# Substitutions in a nanobody designed against ribosomal protein uL23

The target is large ribosomal subunit protein uL23 from Nitrososphaeria.

Target sequence: MSKEIDDNIHSIILRPYITEKTFNLIEKENKLTFIVADSASKKDVSEAIKTMYEGNVKEVNIFRTIQGKKAIIRFVKDDEARQLATRLGLV

Starting nanobody (VHH), numbered sequentially along the chain: QVKLQQSGGGLVQPGGSLRLSCAASESLLGISYWGWYRQAPGNQRELVATITERGSARYADSVKGRFTISRDNAKNTVYLQMNNLEPGDTAVYYCNLKLQRAFRPGQSYWGQGTQVTVSS

The predicted pose of the binder on its target:
């Protein structure tokens, strides 16, 4: 059991990030976007998504913006991003 | 503000059983991730078990096969069934709720703690 990930989930994944653009990513590209900690690696984000959100992560892209670090997560199964967004109450 | 109320616990002989409960003060919207932790005097708090929104459970090696975590979403409650208890299980047990809601930062809540004592 990875105690560090379980203890730090909210220290890695800070909150969902929804705009018109990232909403289109959900619908068209099976991707969900989060604001993540400045120190978070792709591995940290992937493990947090698997642990808390039970997401099947295919790919994580991380980029910095002036507002903070963002992660775009592409899921393995079609429609998985939309299903997760529904569970989170985003759509 | 979500509050967690723990119940159960107490004194039990080795080989005995106890069931801990932890209830949230309100319905949980969003994705919830529960855990049970324990802390013996002079030790760091350690993770005992976790359960995901969909009910997938994970356990520390020291409790596998003896403890079972479960959740009742209608009651907003998580449980820890502890069987075949050993003196080494003596600790204060804490429930933890990690909650992710729409348009909000993730939140973490702790129960007040409940004492479990395994002694002859």
């Amino acid at each position: 059991m990875s105690k560090e990930i379980d203890d730090n989930i909210h220290s890695i994944i800070l909150r969902p990030y929804i705009t018109e653009k990232t909403f289109n990513l959900i619908e068209k590209e099976n991707k969900l976007t989060f604001i993540v900690a400045d120190s978070a690696s792709k591995k940290d984000v992937s493990e947090a998504i698997k642990t808390m959100y039970e997401g099947n992560v295919k790919e994580v892209n991380i980029f910095r913006t002036i507002q903070g670090k963002k992660a775009i997560i592409r899921f393995v199964k079609d429609d998985e991003a939309r299903q997760l967004a529904t569970r989170l109450g985003l759509v | 503000q979500v509050k967690l109320q723990q119940s159960g616990g107490g004194l039990v002989q080795p080989g005995g059983s106890l069931r801990l409960s932890c209830a949230a003060s309100e319905s949980l919207l969003g994705i919830s991730y529960w855990g049970w932790y324990r802390q013996a005097p002079g030790n760091q708090r350690e993770l005992v078990a976790t359960i995901t929104e969909r009910g997938s459970a994970r356990y520390a090696d020291s409790v596998k096969g003896r403890f079972t975590i479960s959740r009742d979403n209608a009651k907003n409650t998580v449980y820890l069934q502890m069987n075949n208890l050993e003196p080494g299980d003596t600790a204060v047990y804490y429930c933890n709720l990690k909650l992710q809601r729409a348009f909000r930062p993730g939140q973490s809540y702790w129960g007040q703690g409940t004492q479990v004592t395994v002694s002859s």

All structures and binding outcomes here come from computational prediction, not from measurement.

## Q100F

Replacing Q100 in the binder's CDR3 with phenylalanine makes computed binding go down sharply. The glutamine lies against target P16, Y53 and L88 and hydrogen-bonds to Y53, whereas the F100 candidate cannot be placed reliably on the target. A rigid aromatic ring may be too bulky for this site. The starting sequence remains the working design.

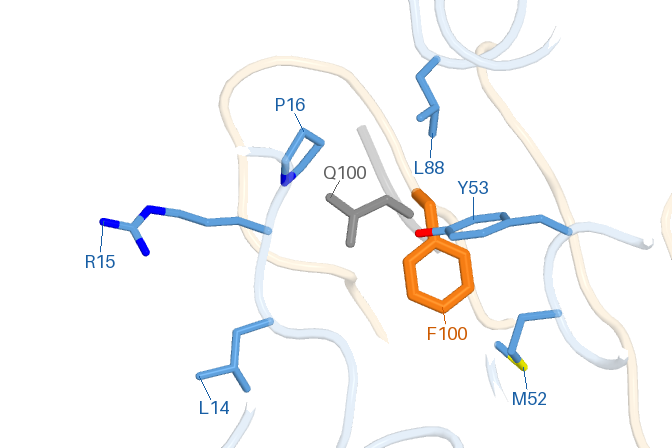
Q100F, with the old side chain in gray, the new one in orange, and target residues including P16, Y53 and L88 in blue. Dashes in these pictures mark polar contacts in a single prediction; some don't hold up in repeat predictions, and the text doesn't count them.

## K98Y

K98Y, also in CDR3, is predicted to be neutral. The lysine contacts target D7, I9 and H10 and hydrogen-bonds to the backbone of D6. Tyrosine instead meets target H10, M52 and Y53, bonding to Y53 and the I13 backbone.

Among other changes, binder E53 gains a salt bridge to target R87, while binder Y37 loses its hydrogen bond to target D7. Gains and losses appear to cancel, and the substitution is not kept.

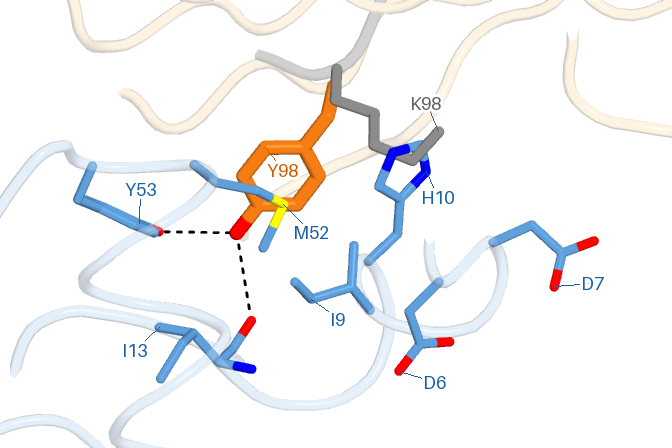
K98Y among target D6, D7, I9, H10, I13, M52 and Y53.

## G106D

The G106D candidate is predicted to bind far worse than the working design. G106 in CDR3 makes a backbone-to-backbone hydrogen bond with L14 on a target strand, and with aspartate no dependable binding mode emerges. Having no side chain, glycine probably allows a close approach that larger residues hinder. G106 stays.

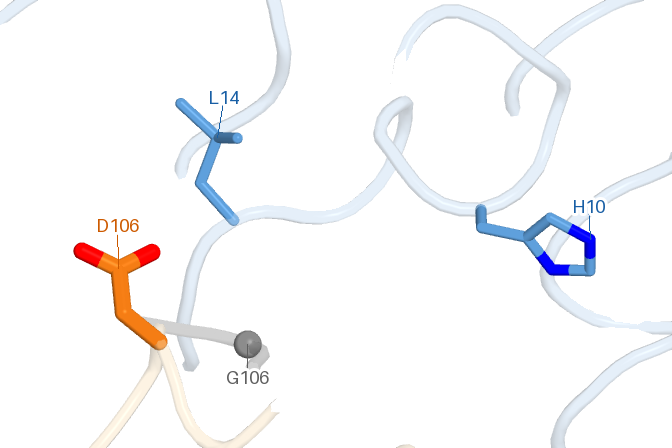
G106D beside target H10 and L14.

## Y33N

In CDR1, Y33N is expected to reduce affinity greatly. The tyrosine rests against target D6, I9, T51 and M52 and hydrogen-bonds to D6. With asparagine, the modelled complex becomes uncertain. The amide can form hydrogen bonds but is likely too short to cover the same surface, so the candidate is dropped.

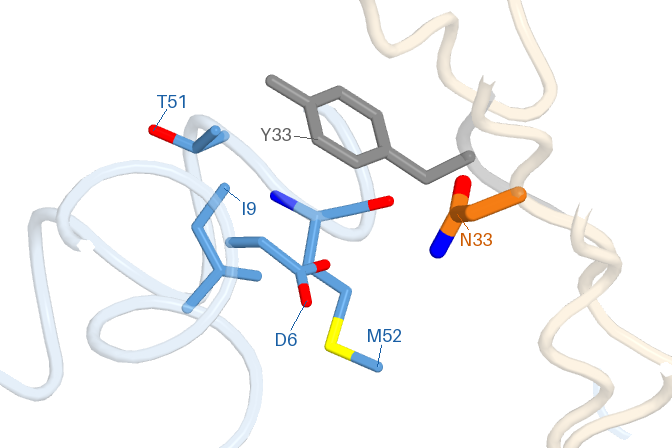
Y33N with target D6, I9, T51 and M52.

## K98I

Isoleucine at binder position 98 is predicted to be strongly deleterious. The lysine's contacts around target D6 to H10 give way to an unreliable placement. Because tyrosine is tolerated, a positive charge seems unnecessary. Lysine and tyrosine share length and a hydrogen-bonding tip, and isoleucine may suffer for lacking both. The working design keeps K98.

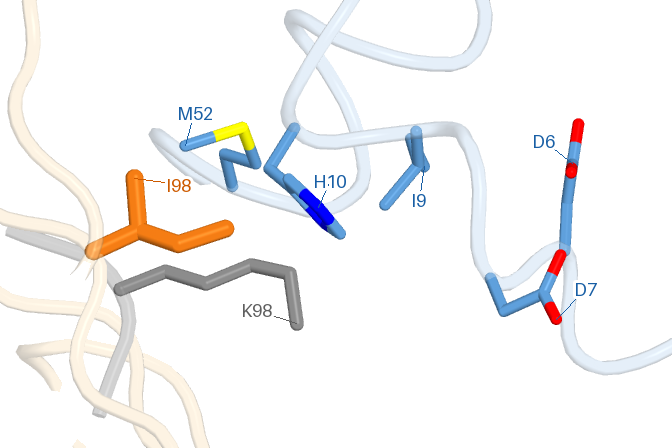
K98I with target D6, D7, I9, H10 and M52.

## Q107Y

Computed binding goes down with Q107Y in CDR3. The glutamine hydrogen-bonds to target H10 through its own backbone, while the tyrosine candidate has no well-defined position on the target. Tyrosine offers the same backbone atoms, so that contact alone does not explain the loss. The substitution is set aside.

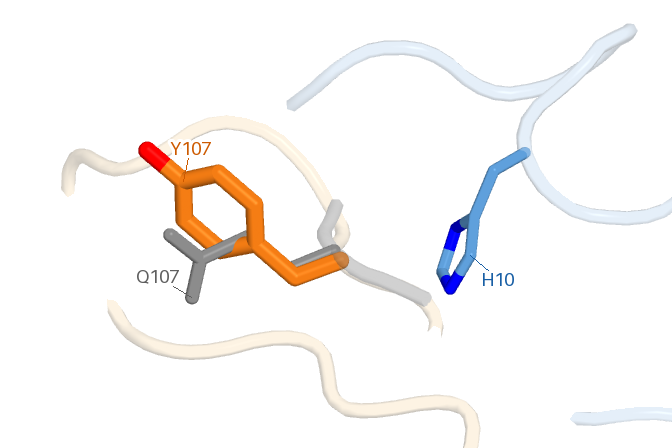
Q107Y next to target H10.

## Q107L

Leucine at the same binder position is predicted to bind far worse than glutamine. Again the complex is too uncertain to show what becomes of the backbone bond to target H10. Both replacements are more hydrophobic than glutamine, which tentatively suggests a preference for a flexible, polar side chain. Q107 is retained.

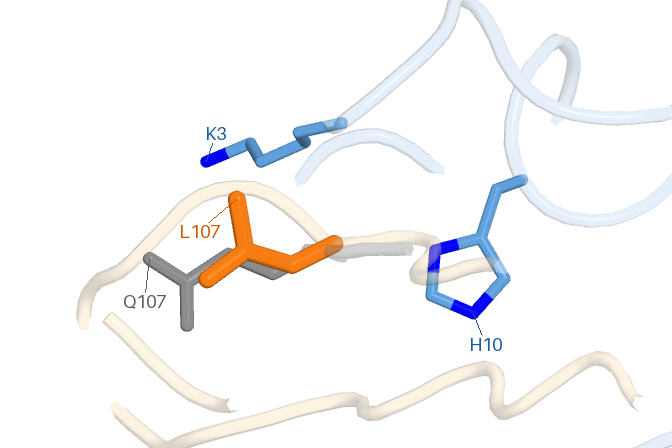
Q107L with target K3 and H10.

## R58H

R58H in CDR2 is expected to reduce affinity. Arginine reaches target M1, but the shorter histidine finds no lasting partner. Other contacts near the target's N-terminus also disappear: binder L47 with M1, binder R45 with K3, and the packing of binder Y33 against D6. The arginine's reach may help hold that segment in place, and R58 stays.

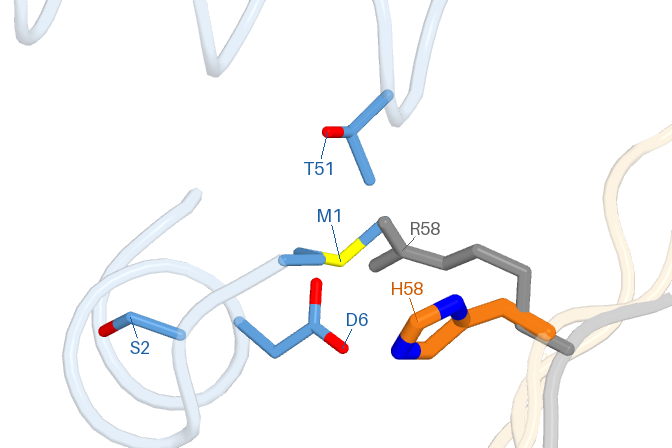
R58H with target M1, S2, D6 and T51.

## R54Q

With R54Q in CDR2, computed binding goes down steeply. Binder R54 lies against target E54 and bonds to it through its own backbone, although it also sits near the like-charged target R87. Glutamine would remove that repulsion, yet it yields no trustworthy complex. Attraction to the acidic E54 plausibly matters more, and the arginine is kept.

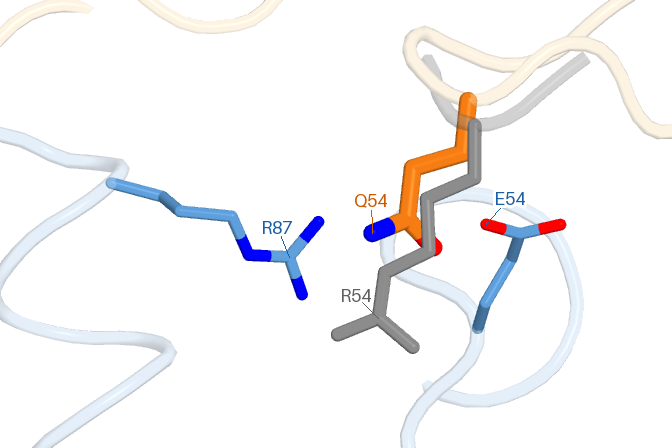
R54Q with target E54 and R87.

## Y33F

Y33F is predicted to be strongly deleterious. It removes only the hydroxyl of binder Y33, which hydrogen-bonds to target D6, yet the nanobody no longer settles convincingly on the target. Taken with Y33N, this suggests that the position needs both the ring and its polar tip. The working design is unchanged.

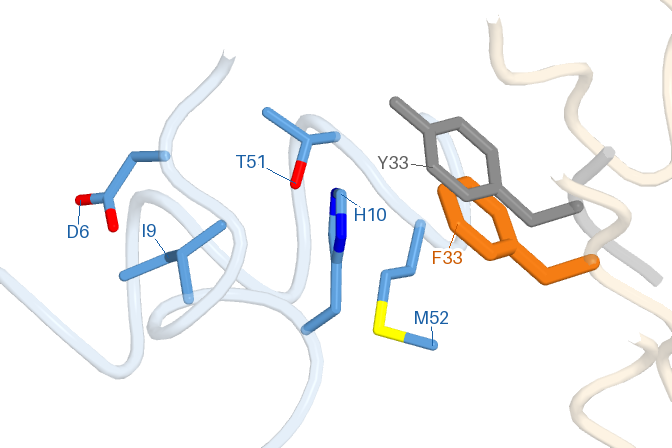
Y33F among target D6, I9, H10, T51 and M52.

## R104E

Reversing a CDR3 charge with R104E is expected to enhance affinity. The arginine only grazes target R15 and P16, and the glutamate is similarly peripheral, brushing those two and L14. Next door, binder F103 gains a contact with target I18.

An acidic residue probably suits the neighborhood of the positive R15, since charges interact even without close contact. R104E enters the working design, and the candidates that follow carry it.

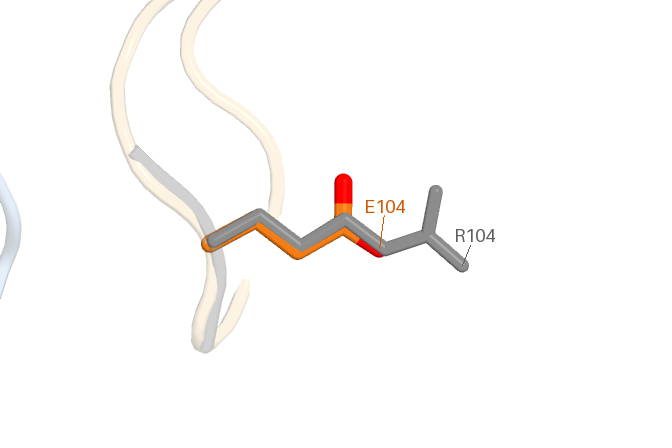
R104E, with no target residue near enough to be drawn.

## P105F

Adding P105F in CDR3 gives a candidate predicted to bind far worse. The proline has only marginal contact with target L14 and R15, but with phenylalanine the whole placement is in doubt. Proline restricts the backbone, so it may serve mainly to shape the loop, though crowding by the new ring is also possible. P105 stays.

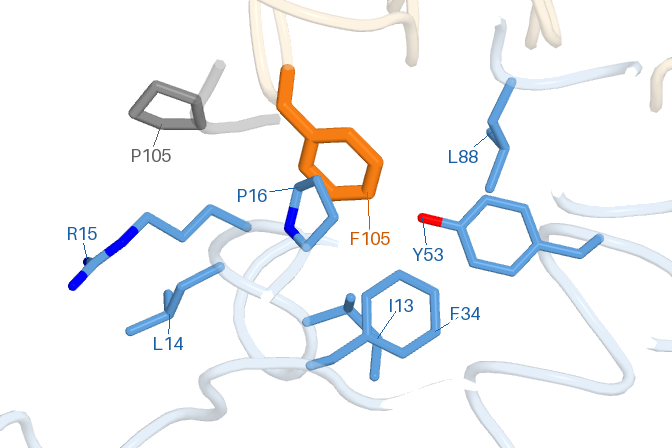
P105F with target residues including L14, R15, P16 and F34.

## G30M

Computed binding goes down by a wide margin with G30M in CDR1. The glycine sits at the fringe of target R87, and methionine makes no consistent contact of its own. Packing is lost between binder I31 and target M52, and between binder Y33 and target D6. A side chain here may disturb the loop's conformation, and the candidate is discarded.

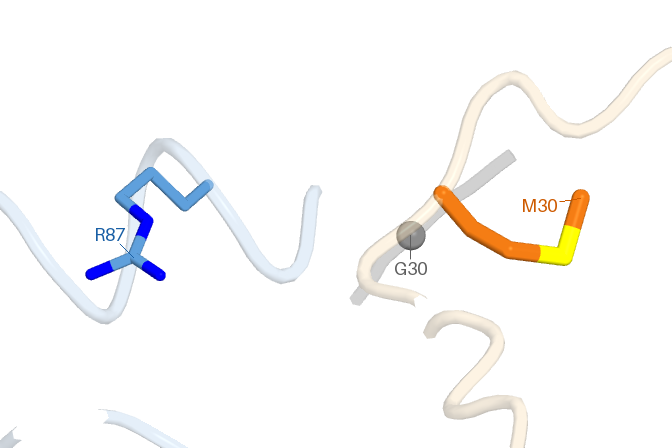
G30M near target R87.

## R54H

Histidine at binder position 54 is predicted to be deleterious. It preserves the arginine's backbone bond and packing with target E54, adds another hydrogen bond to E54, and contacts target R87. These richer contacts do not account for the decline. Histidine is mostly uncharged at neutral pH, so this result and R54Q both fit a preference for positive charge here. R54 remains.

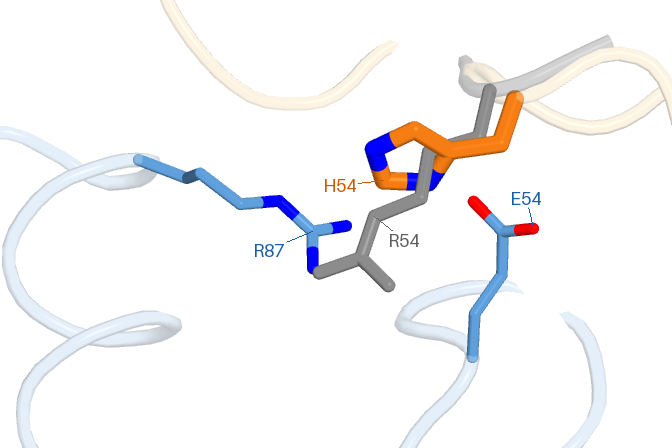
R54H with target E54 and R87.

## G106P

The G106P candidate is predicted to bind worse. Proline touches target H10, I13 and L14 but lacks an amide hydrogen, and the glycine's backbone bond to L14 is gone. Binder A102 also loses its backbone bond to target L88, while binder Q100 and I31 part from target P16 and M52, respectively. As with aspartate, the loop seems to fit less well without glycine, so G106 is kept.

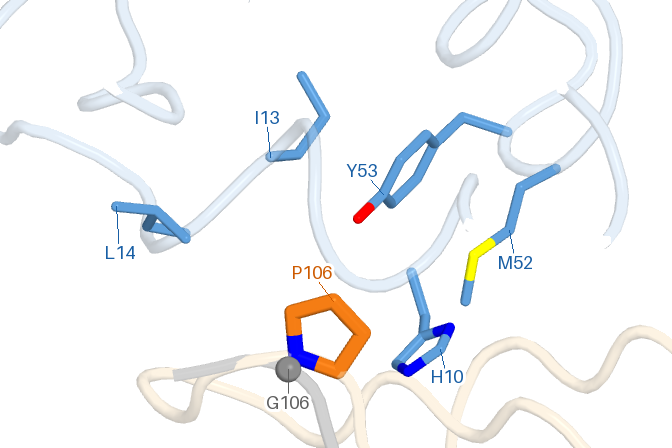
G106P with target H10, I13, L14, M52 and Y53.

## Q100L

Q100L in CDR3 makes computed binding go up sharply. Leucine meets the same target P16, Y53 and L88 as glutamine, without the hydrogen bond to Y53. This largely nonpolar site probably favors a hydrophobic side chain of about glutamine's size, which would also explain the result with the larger phenylalanine.

The nanobody shifts as well. Binder Y33 leaves target D6 to lie against and hydrogen-bond with target H10, binder R58 reaches target T51, and binder I31 loses target M52. Q100L joins R104E in the working design.

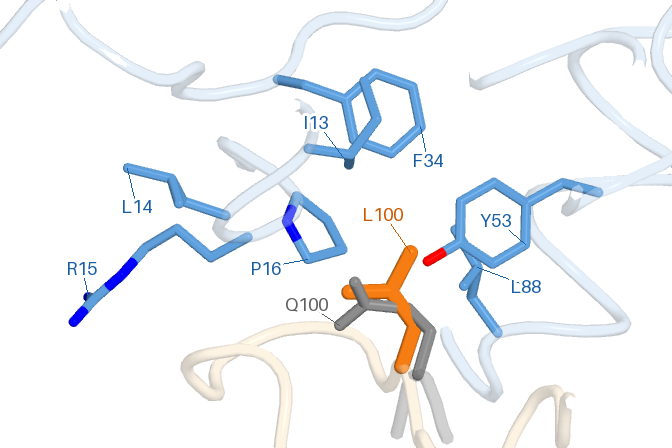
Q100L with target residues including P16, F34, Y53 and L88.

## S56T

S56T in CDR2 is predicted to be neutral. Serine makes only slight contact with target E54, whereas threonine hydrogen-bonds to it. The new bond may do little more than replace bonds to water. The working design keeps serine.

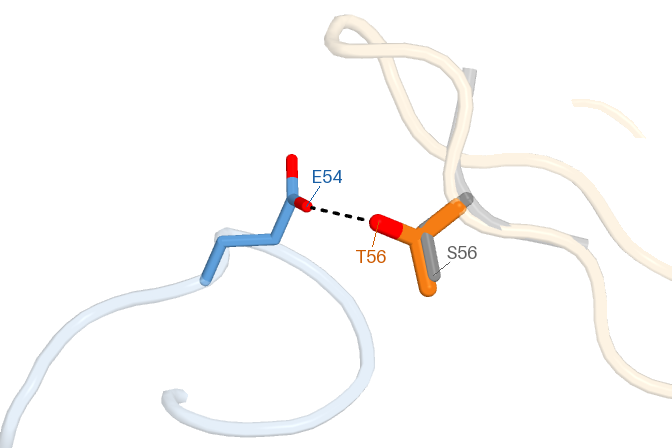
S56T beside target E54.

## R104E/Q100L

The best design overall is R104E/Q100L. It is predicted to bind far better than the starting nanobody, and its interface is modelled with confidence.

Final sequence: QVKLQQSGGGLVQPGGSLRLSCAASESLLGISYWGWYRQAPGNQRELVATITERGSARYADSVKGRFTISRDNAKNTVYLQMNNLEPGDTAVYYCNLKLLRAFEPGQSYWGQGTQVTVSS

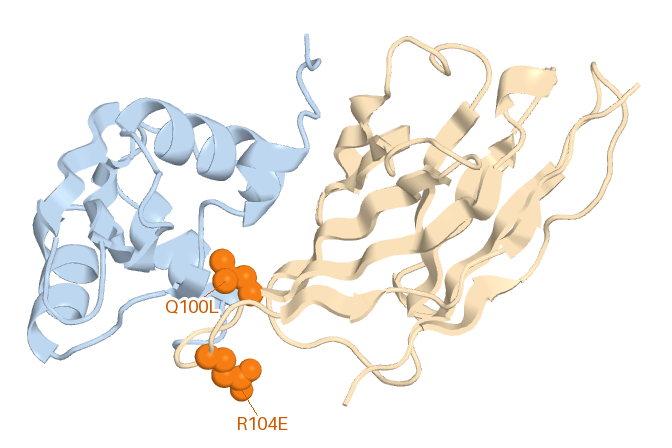
The whole final complex, with the target in pale blue, the binder in pale orange, and the Q100L and R104E side chains as orange spheres.

## What this target wants from a binder

The predictions favor a CDR3 that combines nonpolar packing with backbone hydrogen bonds. Binder position 100 does best with a medium-sized aliphatic side chain, leucine, against target P16, Y53 and L88. Binder F103 covers target I18 and L90, while the backbones of binder A102 and G106 pair with those of target L88 and L14. Among the residues tried in this loop, the preferred ones are glutamate at 104, proline at 105, glycine at 106 and glutamine at 107.

Around that core, the predictions favor tyrosine at binder position 33, with both ring and hydroxyl, and a long, polar-tipped residue at 98. Both contact target H10 in the final model. In CDR2 they favor arginine at 54, next to target E54, and at 58, next to target T51.

They argue against a bulky ring at binder position 100 or 105, replacing the glycines at 30 and 106, making 107 more hydrophobic, and removing the charge at 54. An added hydrogen bond to target E54 is not in itself expected to enhance affinity.